Designing a nanobody against a bacterial PIN domain-containing protein

The target is a bacterial PIN domain-containing protein, or possibly one domain of it: MVYLIDTNIIIRFLIGDNDEHLALSSEYFRQIENGEIQAEILSEVLMEAYFVLTKFYKIDEAEVLQDLKAILCLEGVVNRDKAILIETLNIIEHKHIDFVDALICAKCRLQNYKKLSFDKDLDKC

The binder, numbered sequentially along its chain, starts as this nanobody: QVQLVETGGGLVQPGGSLRLSCTASGFDVELFYMNWVRQAPGKGLEWLSGIYGSGGDTYYADSVKGRFTISRDNAKNTLYLQMNSLQPDDTAVYFCARRFRLSPRGEFDYWGQGTQVTVSS

The two are predicted to dock like this:
């Protein structure tokens, strides 16, 4: 069985502002990492987590990106688009562009898509 | 399955040097805050050093700054601690430990079994 992770599972785990939810989320991630359960993280959930951590909680972008990559790379995270999501975070780190633009760039780089955009800055991302 | 295995401990004379290694499996050391911690006989845990991020930023406790150097080899998934100018009060079991950068209590989620370092004439 593959579970979908809600955004708040990620937020409670990384922020730890509720002891009970931290204990539960920590156990879920332990099980995911050891392969006891399998999970997927929707791109929309990853984007929401990134936004909440950086914009609402004001955490340094580099630290947020690093831990989100670490979560994506856990053995029990079984996203078929894992490589695209990791590349999205790498692009944000180096280009300082928003999540959606980075996701489009990642798909163009890794899946050979072409971009339609009104942005005059048409550099490959 | 996450595993951390320390090697390189042993007996050394005062003023000597040792290089500890910690080989990780089940995760990439580059993605985590990787640390060295020691426990001297009858004492609590003492954090020594950490290395974090793709740039490999390093951090040291005042007690070892200038004598110990943390490093890693991401291709071998291995963490190192170079220990110079060892003194008898450096005698301890040395552990490598992992955490996420944003861990809310600074707690380590995985530890190795440790390697004994004994500094004695």
């Amino acid at each position: 069985m593959v579970y979908l992770i809600d955004t708040n599972i990620i937020i409670r785990f990384l922020i730890g502002d509720n002891d009970e939810h931290l204990a539960l989320s920590s156990e879920y991630f332990r099980q995911i990492e050891n392969g006891e359960i399998q999970a997927e993280i929707l791109s929309e959930v990853l984007m929401e987590a990134y936004f909440v951590l950086t914009k609402f909680y004001k955490i340094d972008e580099a630290e947020v990106l690093q831990d989100l990559k670490a979560i994506l790379c856990l053995e029990g995270v079984v996203n078929r688009d894992k490589a695209i999501l990791i590349e999205t975070l790498n692009i944000i780190e180096h280009k300082h562009i928003d999540f959606v633009d980075a996701l489009i760039c990642a798909k163009c780089r890794l899946q050979n898509y072409k971009k339609l955009s009104f942005d005059k800055d048409l550099d490959k991302c | 399955q996450v595993q951390l295995v320390e090697t390189g401990g042993g007996l050394v004379q005062p003023g000597g040097s040792l290089r500890l290694s910690c080989t990780a499996s089940g995760f990439d050391v580059e993605l985590f805050y990787m640390n060295w911690v020691r426990q001297a006989p009858g004492k609590g845990l003492e954090w020594l050093s950490g290395i974090y991020g793709s740039g490999g930023d390093t951090y040291y406790a005042d007690s070892v700054k200038g004598r110990f150097t943390i490093s890693r080899d991401n291709a071998k998934n291995t963490l190192y601690l170079q220990m110079n100018s060892l003194q008898p009060d450096d005698t301890a079991v040395y552990f490598c430990a992992r955490r996420f950068r944003l861990s809310p209590r600074g707690e380590f989620d995985y530890w190795g079994q440790g390697t004994q370092v004994t500094v004695s004439s």

All structures and binding effects described here are computed predictions, not measurements.

Problem: The binder's Gly53, in CDR2, only grazes the target's Gln66. What does adding a methyl group with G53A do?

Solution: Predicted affinity decreases, so the starting design remains the parent, the best design so far. Ala53 also only grazes Gln66, and the contacts do not explain the loss.

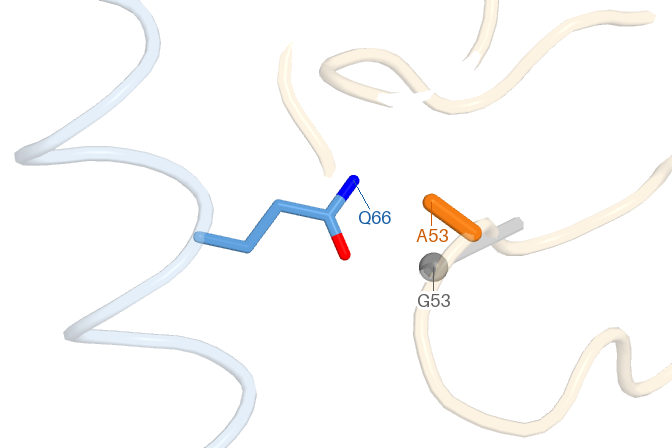
G53A beside the target's Gln66, with the old side chain in gray, the new one in orange and target residues in blue. Throughout, dashed lines are the polar contacts of just the one model drawn; the text goes by what most predictions agree on, which may be fewer bonds.

Problem: Arg98, in the binder's CDR3, forms a salt bridge with the target's Glu33. How does R98K, which keeps the positive charge, fare?

Solution: The mutant is expected to be a far weaker binder and is set aside. The model cannot place it confidently on the target. Charge alone seems insufficient, perhaps because lysine lacks arginine's reach and its forked hydrogen-bonding tip.

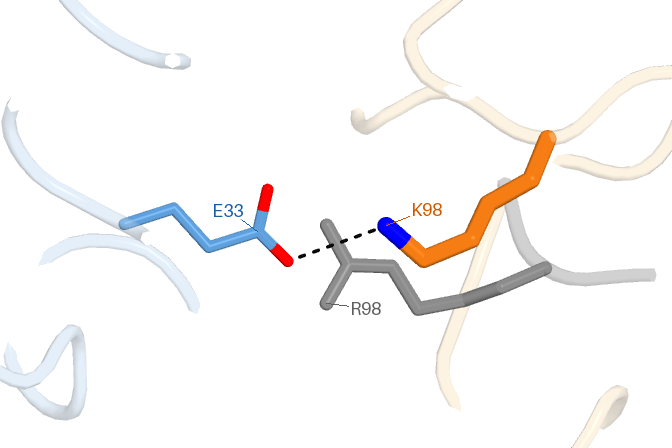
R98K with the target's Glu33.

Problem: What if R98H puts an imidazole ring in place of the arginine that pairs with the target's Glu33?

Solution: Binding is much less likely, by the model, and the parent keeps Arg98. No reliable complex emerges. Histidine is shorter and mostly uncharged at neutral pH, so it probably cannot sustain the salt bridge.

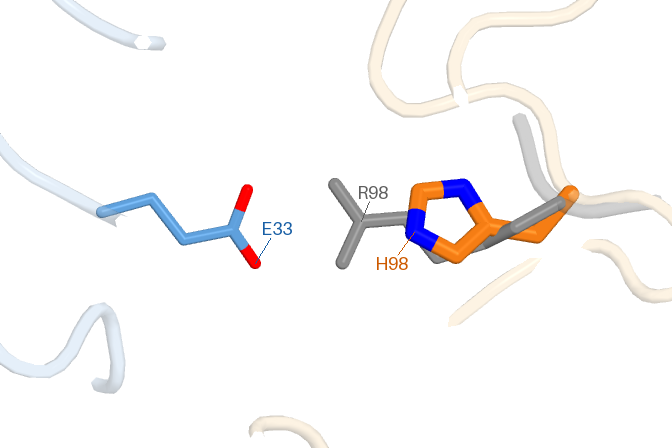
R98H laid onto the parent's pose, beside the target's Glu33.

Problem: The binder's Ser54, in CDR2, brushes the target's Gln66 and Glu93. What follows from S54T?

Solution: Predicted affinity falls, and the swap is dropped. Thr54 does gain a hydrogen bond to Gln66, so the contacts leave the decline unexplained. In general, a new hydrogen bond need not pay, since both partners give up bonds to water to form it.

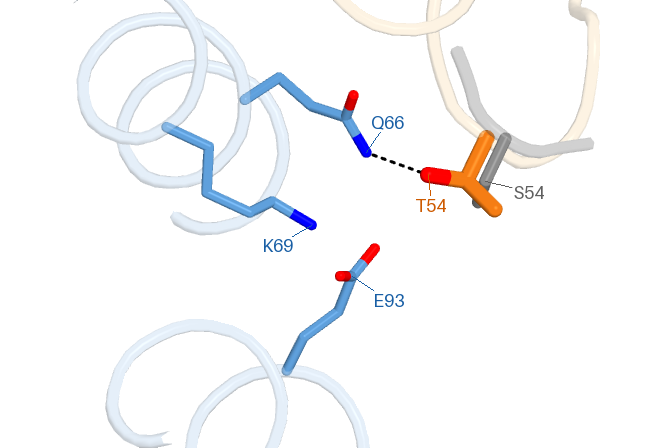
S54T with the target's Gln66, Lys69 and Glu93.

Problem: Phe100, in the binder's CDR3, nestles against the target's Phe13, Asp67, Ala70 and Ile71. What is the effect of F100N?

Solution: Predicted affinity decreases sharply, and Phe100 stays. The mutant's position on the target is uncertain. A small polar amide is probably a poor substitute for a phenyl ring on this largely hydrophobic patch.

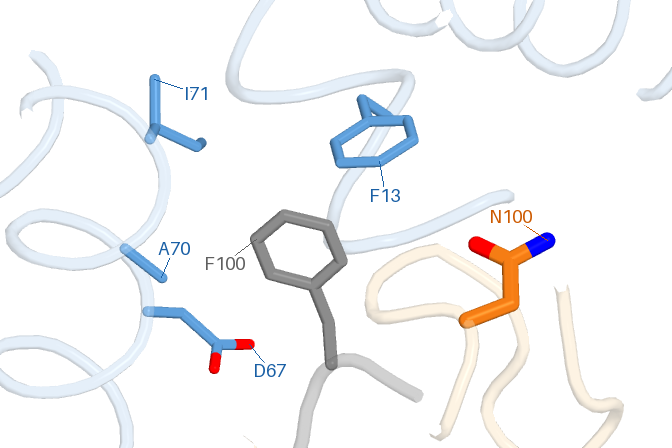
F100N laid onto the parent's pose, among the target's Phe13, Asp67, Ala70 and Ile71.

Problem: R98G removes the binder side chain that bridges to the target's Glu33. How does this mutant compare with the parent?

Solution: It is expected to bind far more weakly and is discarded. The model finds no convincing way to dock it. The likely cause is the missing salt bridge, although glycine may also loosen the base of CDR3.

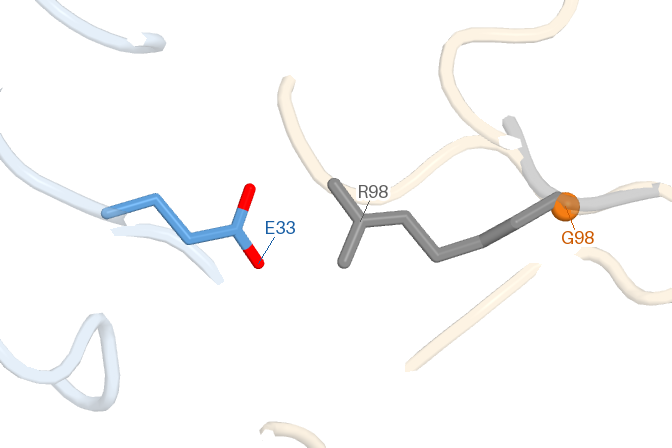
R98G laid onto the parent's pose, with the target's Glu33.

Problem: The binder's Gly26, in CDR1, makes only glancing contact with the target's Glu33. What happens when G26H gives it a side chain?

Solution: Predicted affinity increases, and this mutant becomes the parent. His26 rests against the target's loop residue Glu75 and hydrogen-bonds to it. Elsewhere, the binder's Tyr110 gains a hydrogen bond to the target's Asn34. The benefit plausibly comes from offering a donor to a carboxylate that glycine cannot reach, perhaps helped by the Tyr110 contact.

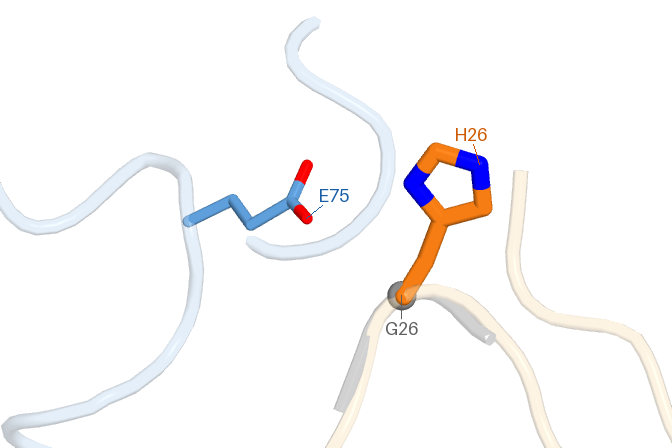
G26H with the target's Glu75.

Problem: The binder's Phe100 lies against the target's Phe13, Asp67, Ala70 and Ile71. What does a different aromatic ring, F100H, do there?

Solution: By the model, the mutant is far less likely to bind, so the parent stands. It has no trustworthy bound structure. With asparagine and histidine both faring badly, the patch appears to need a large nonpolar group, and a polar ring does not suffice.

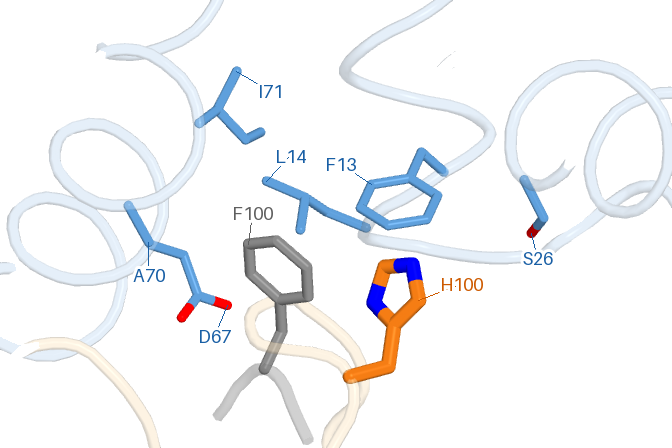
F100H laid onto the parent's pose, among the target's Phe13, Leu14, Ser26, Asp67, Ala70 and Ile71.

Problem: Arg105, in the binder's CDR3, makes a salt bridge with the target's Asp19. What comes of R105G?

Solution: A large decrease in predicted affinity rules the swap out. Gly105 holds no lasting contact with the target. Losing the charge pair is the likely cost, and extra flexibility in the loop may add to it.

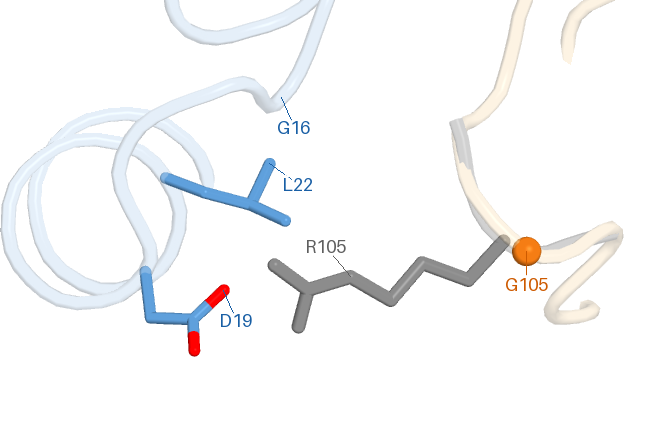
R105G with the target's Gly16, Asp19 and Leu22.

Problem: The binder's Tyr52, in CDR2, leans on the target's Glu63 and Gln66. How does the larger ring system of Y52W fare?

Solution: The mutant is expected to be a stronger binder and becomes the parent, now carrying G26H and Y52W. Trp52 keeps both contacts and also reaches the target's Ala62. Its broad indole probably covers more of this helix face, including the nonpolar stems of the polar side chains.

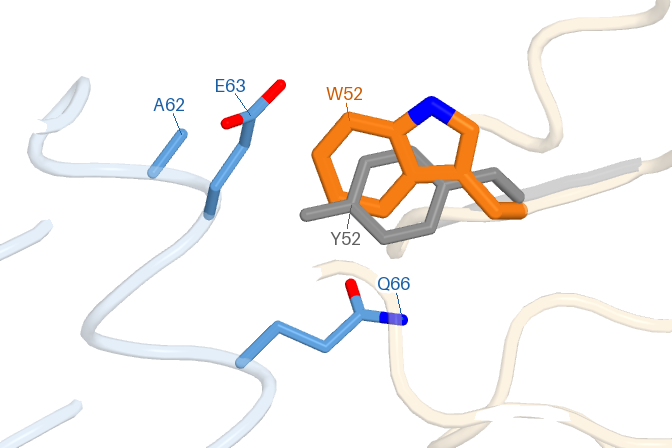
Y52W with the target's Ala62, Glu63 and Gln66.

Problem: With His26 and Trp52 in place, the binder's Arg98 still pairs with the target's Glu33. What does R98K do in this setting?

Solution: Predicted affinity again drops steeply, and arginine is retained. Once more the model settles on no dependable arrangement. The contacts gained elsewhere apparently cannot make up for the particular geometry of arginine's salt bridge.

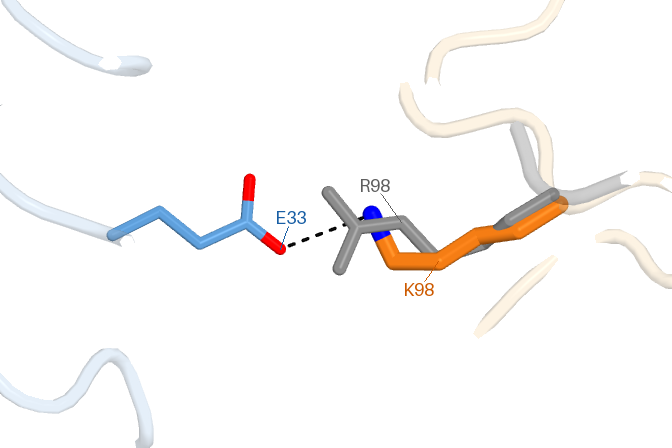
R98K next to the target's Glu33.

Problem: In the parent, Arg105 bridges to the target's Asp19 and hydrogen-bonds to the backbone of the target's Gly16. What about R105M, which is long but uncharged?

Solution: A weaker binder is expected, and the swap is not kept. Met105 finds no stable partner on the target, which suggests that arginine's charged, hydrogen-bonding tip matters. The penalty is milder than for glycine, possibly because methionine better preserves the loop's shape, though the two mutants have different parents.

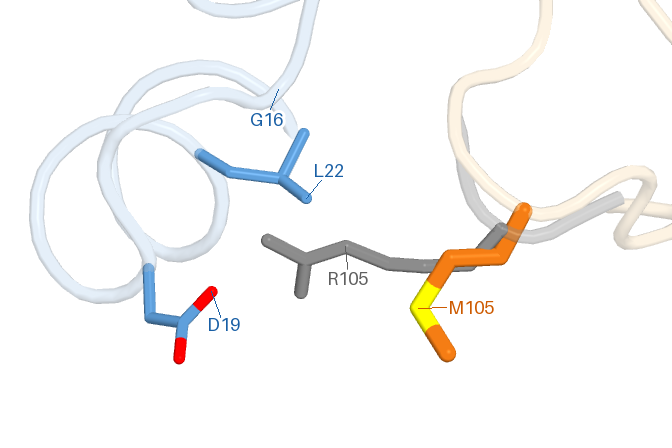
R105M with the target's Gly16, Asp19 and Leu22.

Problem: The binder's Trp52 covers the target's Ala62, Glu63 and Gln66. What happens with the small polar side chain of W52S?

Solution: The model rates binding as much less likely, so Trp52 remains. Ser52 merely skims Gln66, and the binder's His26 stops packing against the target's Glu75. A new hydrogen bond from the binder's Ser54 to the target's Glu93 does not compensate. Taken together, serine, tyrosine and tryptophan suggest that this position rewards a broad packing surface.

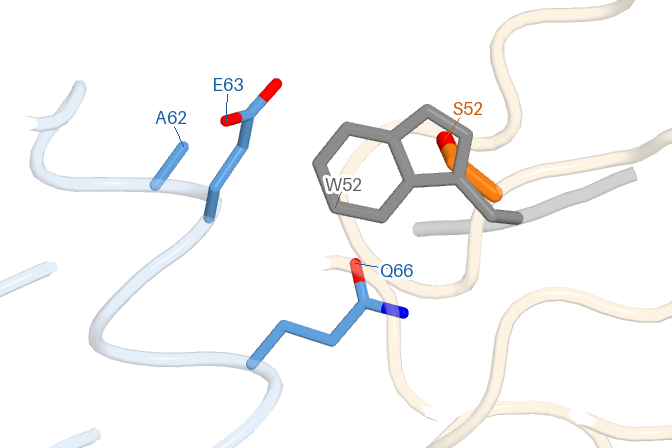
W52S with the target's Ala62, Glu63 and Gln66.

Problem: The binder's Gly53 still makes only faint contact with the target's Gln66. What does G53S, which brings a hydroxyl group, change?

Solution: Predicted affinity decreases, and the parent is unchanged. Ser53 makes the same faint contact, so the interface offers no clear reason. Since alanine also loses, the CDR2 turn may favor a backbone shape that glycine adopts most easily.

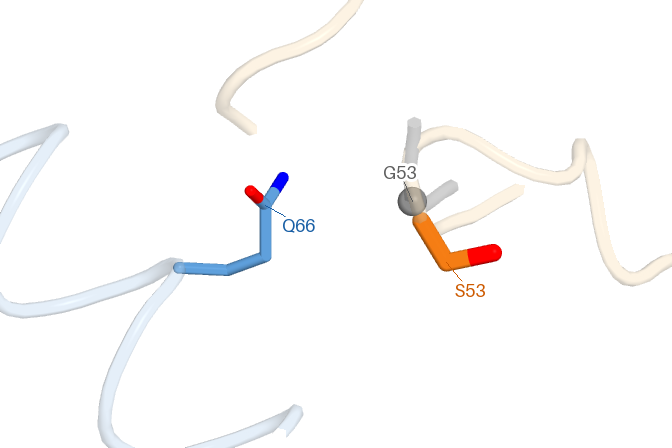
G53S beside the target's Gln66.

Problem: Leu102, in the binder's CDR3, sits against the target's Leu14, Ile59 and Asp67, and its backbone hydrogen-bonds to Asp67. How does L102R, a positive charge near that aspartate, fare?

Solution: This mutant is expected to be a much weaker binder and is not carried forward. Arg102 gives up leucine's contacts and lies against the target's Glu63 instead. Elsewhere in the binder, His26 loses its hold on the target's Glu75 and Trp52 its packing on the target's Gln66, although Ser54 gains a backbone hydrogen bond to Gln66. A long charged side chain probably fits poorly against Leu14 and Ile59 and shifts the wider interface.

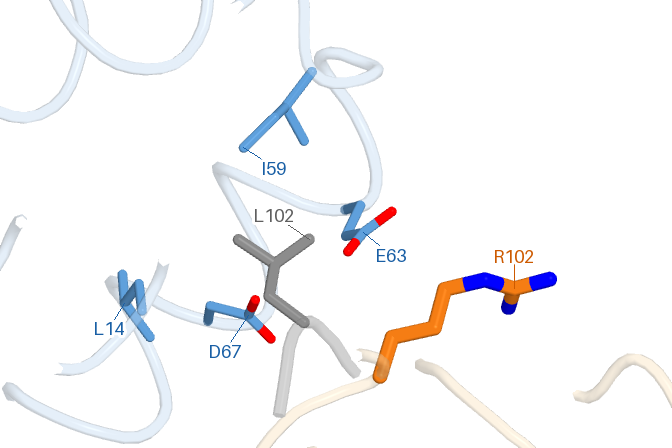
L102R with the target's Leu14, Ile59, Glu63 and Asp67.

The best design overall carries G26H and Y52W, and its predicted affinity is far higher than that of the starting nanobody: QVQLVETGGGLVQPGGSLRLSCTASHFDVELFYMNWVRQAPGKGLEWLSGIWGSGGDTYYADSVKGRFTISRDNAKNTLYLQMNSLQPDDTAVYFCARRFRLSPRGEFDYWGQGTQVTVSS

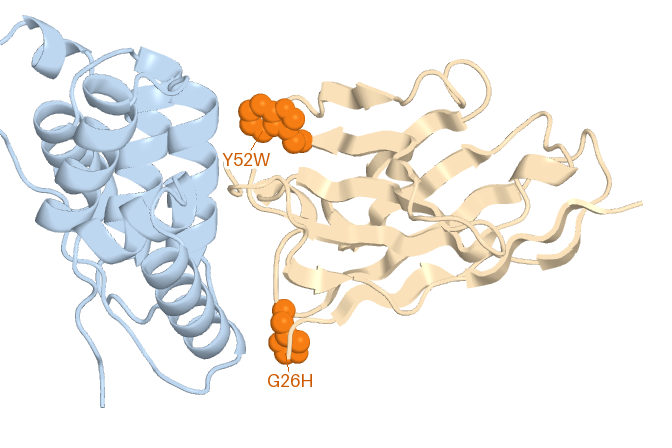
The whole final complex, with the target in pale blue, the binder in pale orange and the side chains from G26H and Y52W as orange spheres.

For this target, the predictions favor a binder whose CDR3 supplies a hydrophobic center flanked by arginines. The binder's Phe100 covers the target's Phe13, Ala70 and Ile71, while its Leu102 meets the target's Leu14 and Ile59, and both positions appear to need bulky nonpolar side chains. The binder's Arg98 and Arg105 pair with the target's Glu33 and Asp19, respectively. In the confidently modelled final complex, the binder's Arg101 also bridges to the target's Glu63, and the backbones of Arg101 and Leu102 bond to the target's Asp67, though no mutant tests Arg101.

Around that center, the predictions favor a broad aromatic side chain at binder position 52, against the target helix bearing Ala62, Glu63 and Gln66, and a histidine at binder position 26 to hydrogen-bond with the target's Glu75. They argue against polar or charged replacements for the binder's Phe100 and Leu102, against replacing Arg98 even with lysine, and against removing the charge at position 105. In CDR2, they disfavor a small residue at 52, a side chain added to Gly53, and threonine in place of Ser54.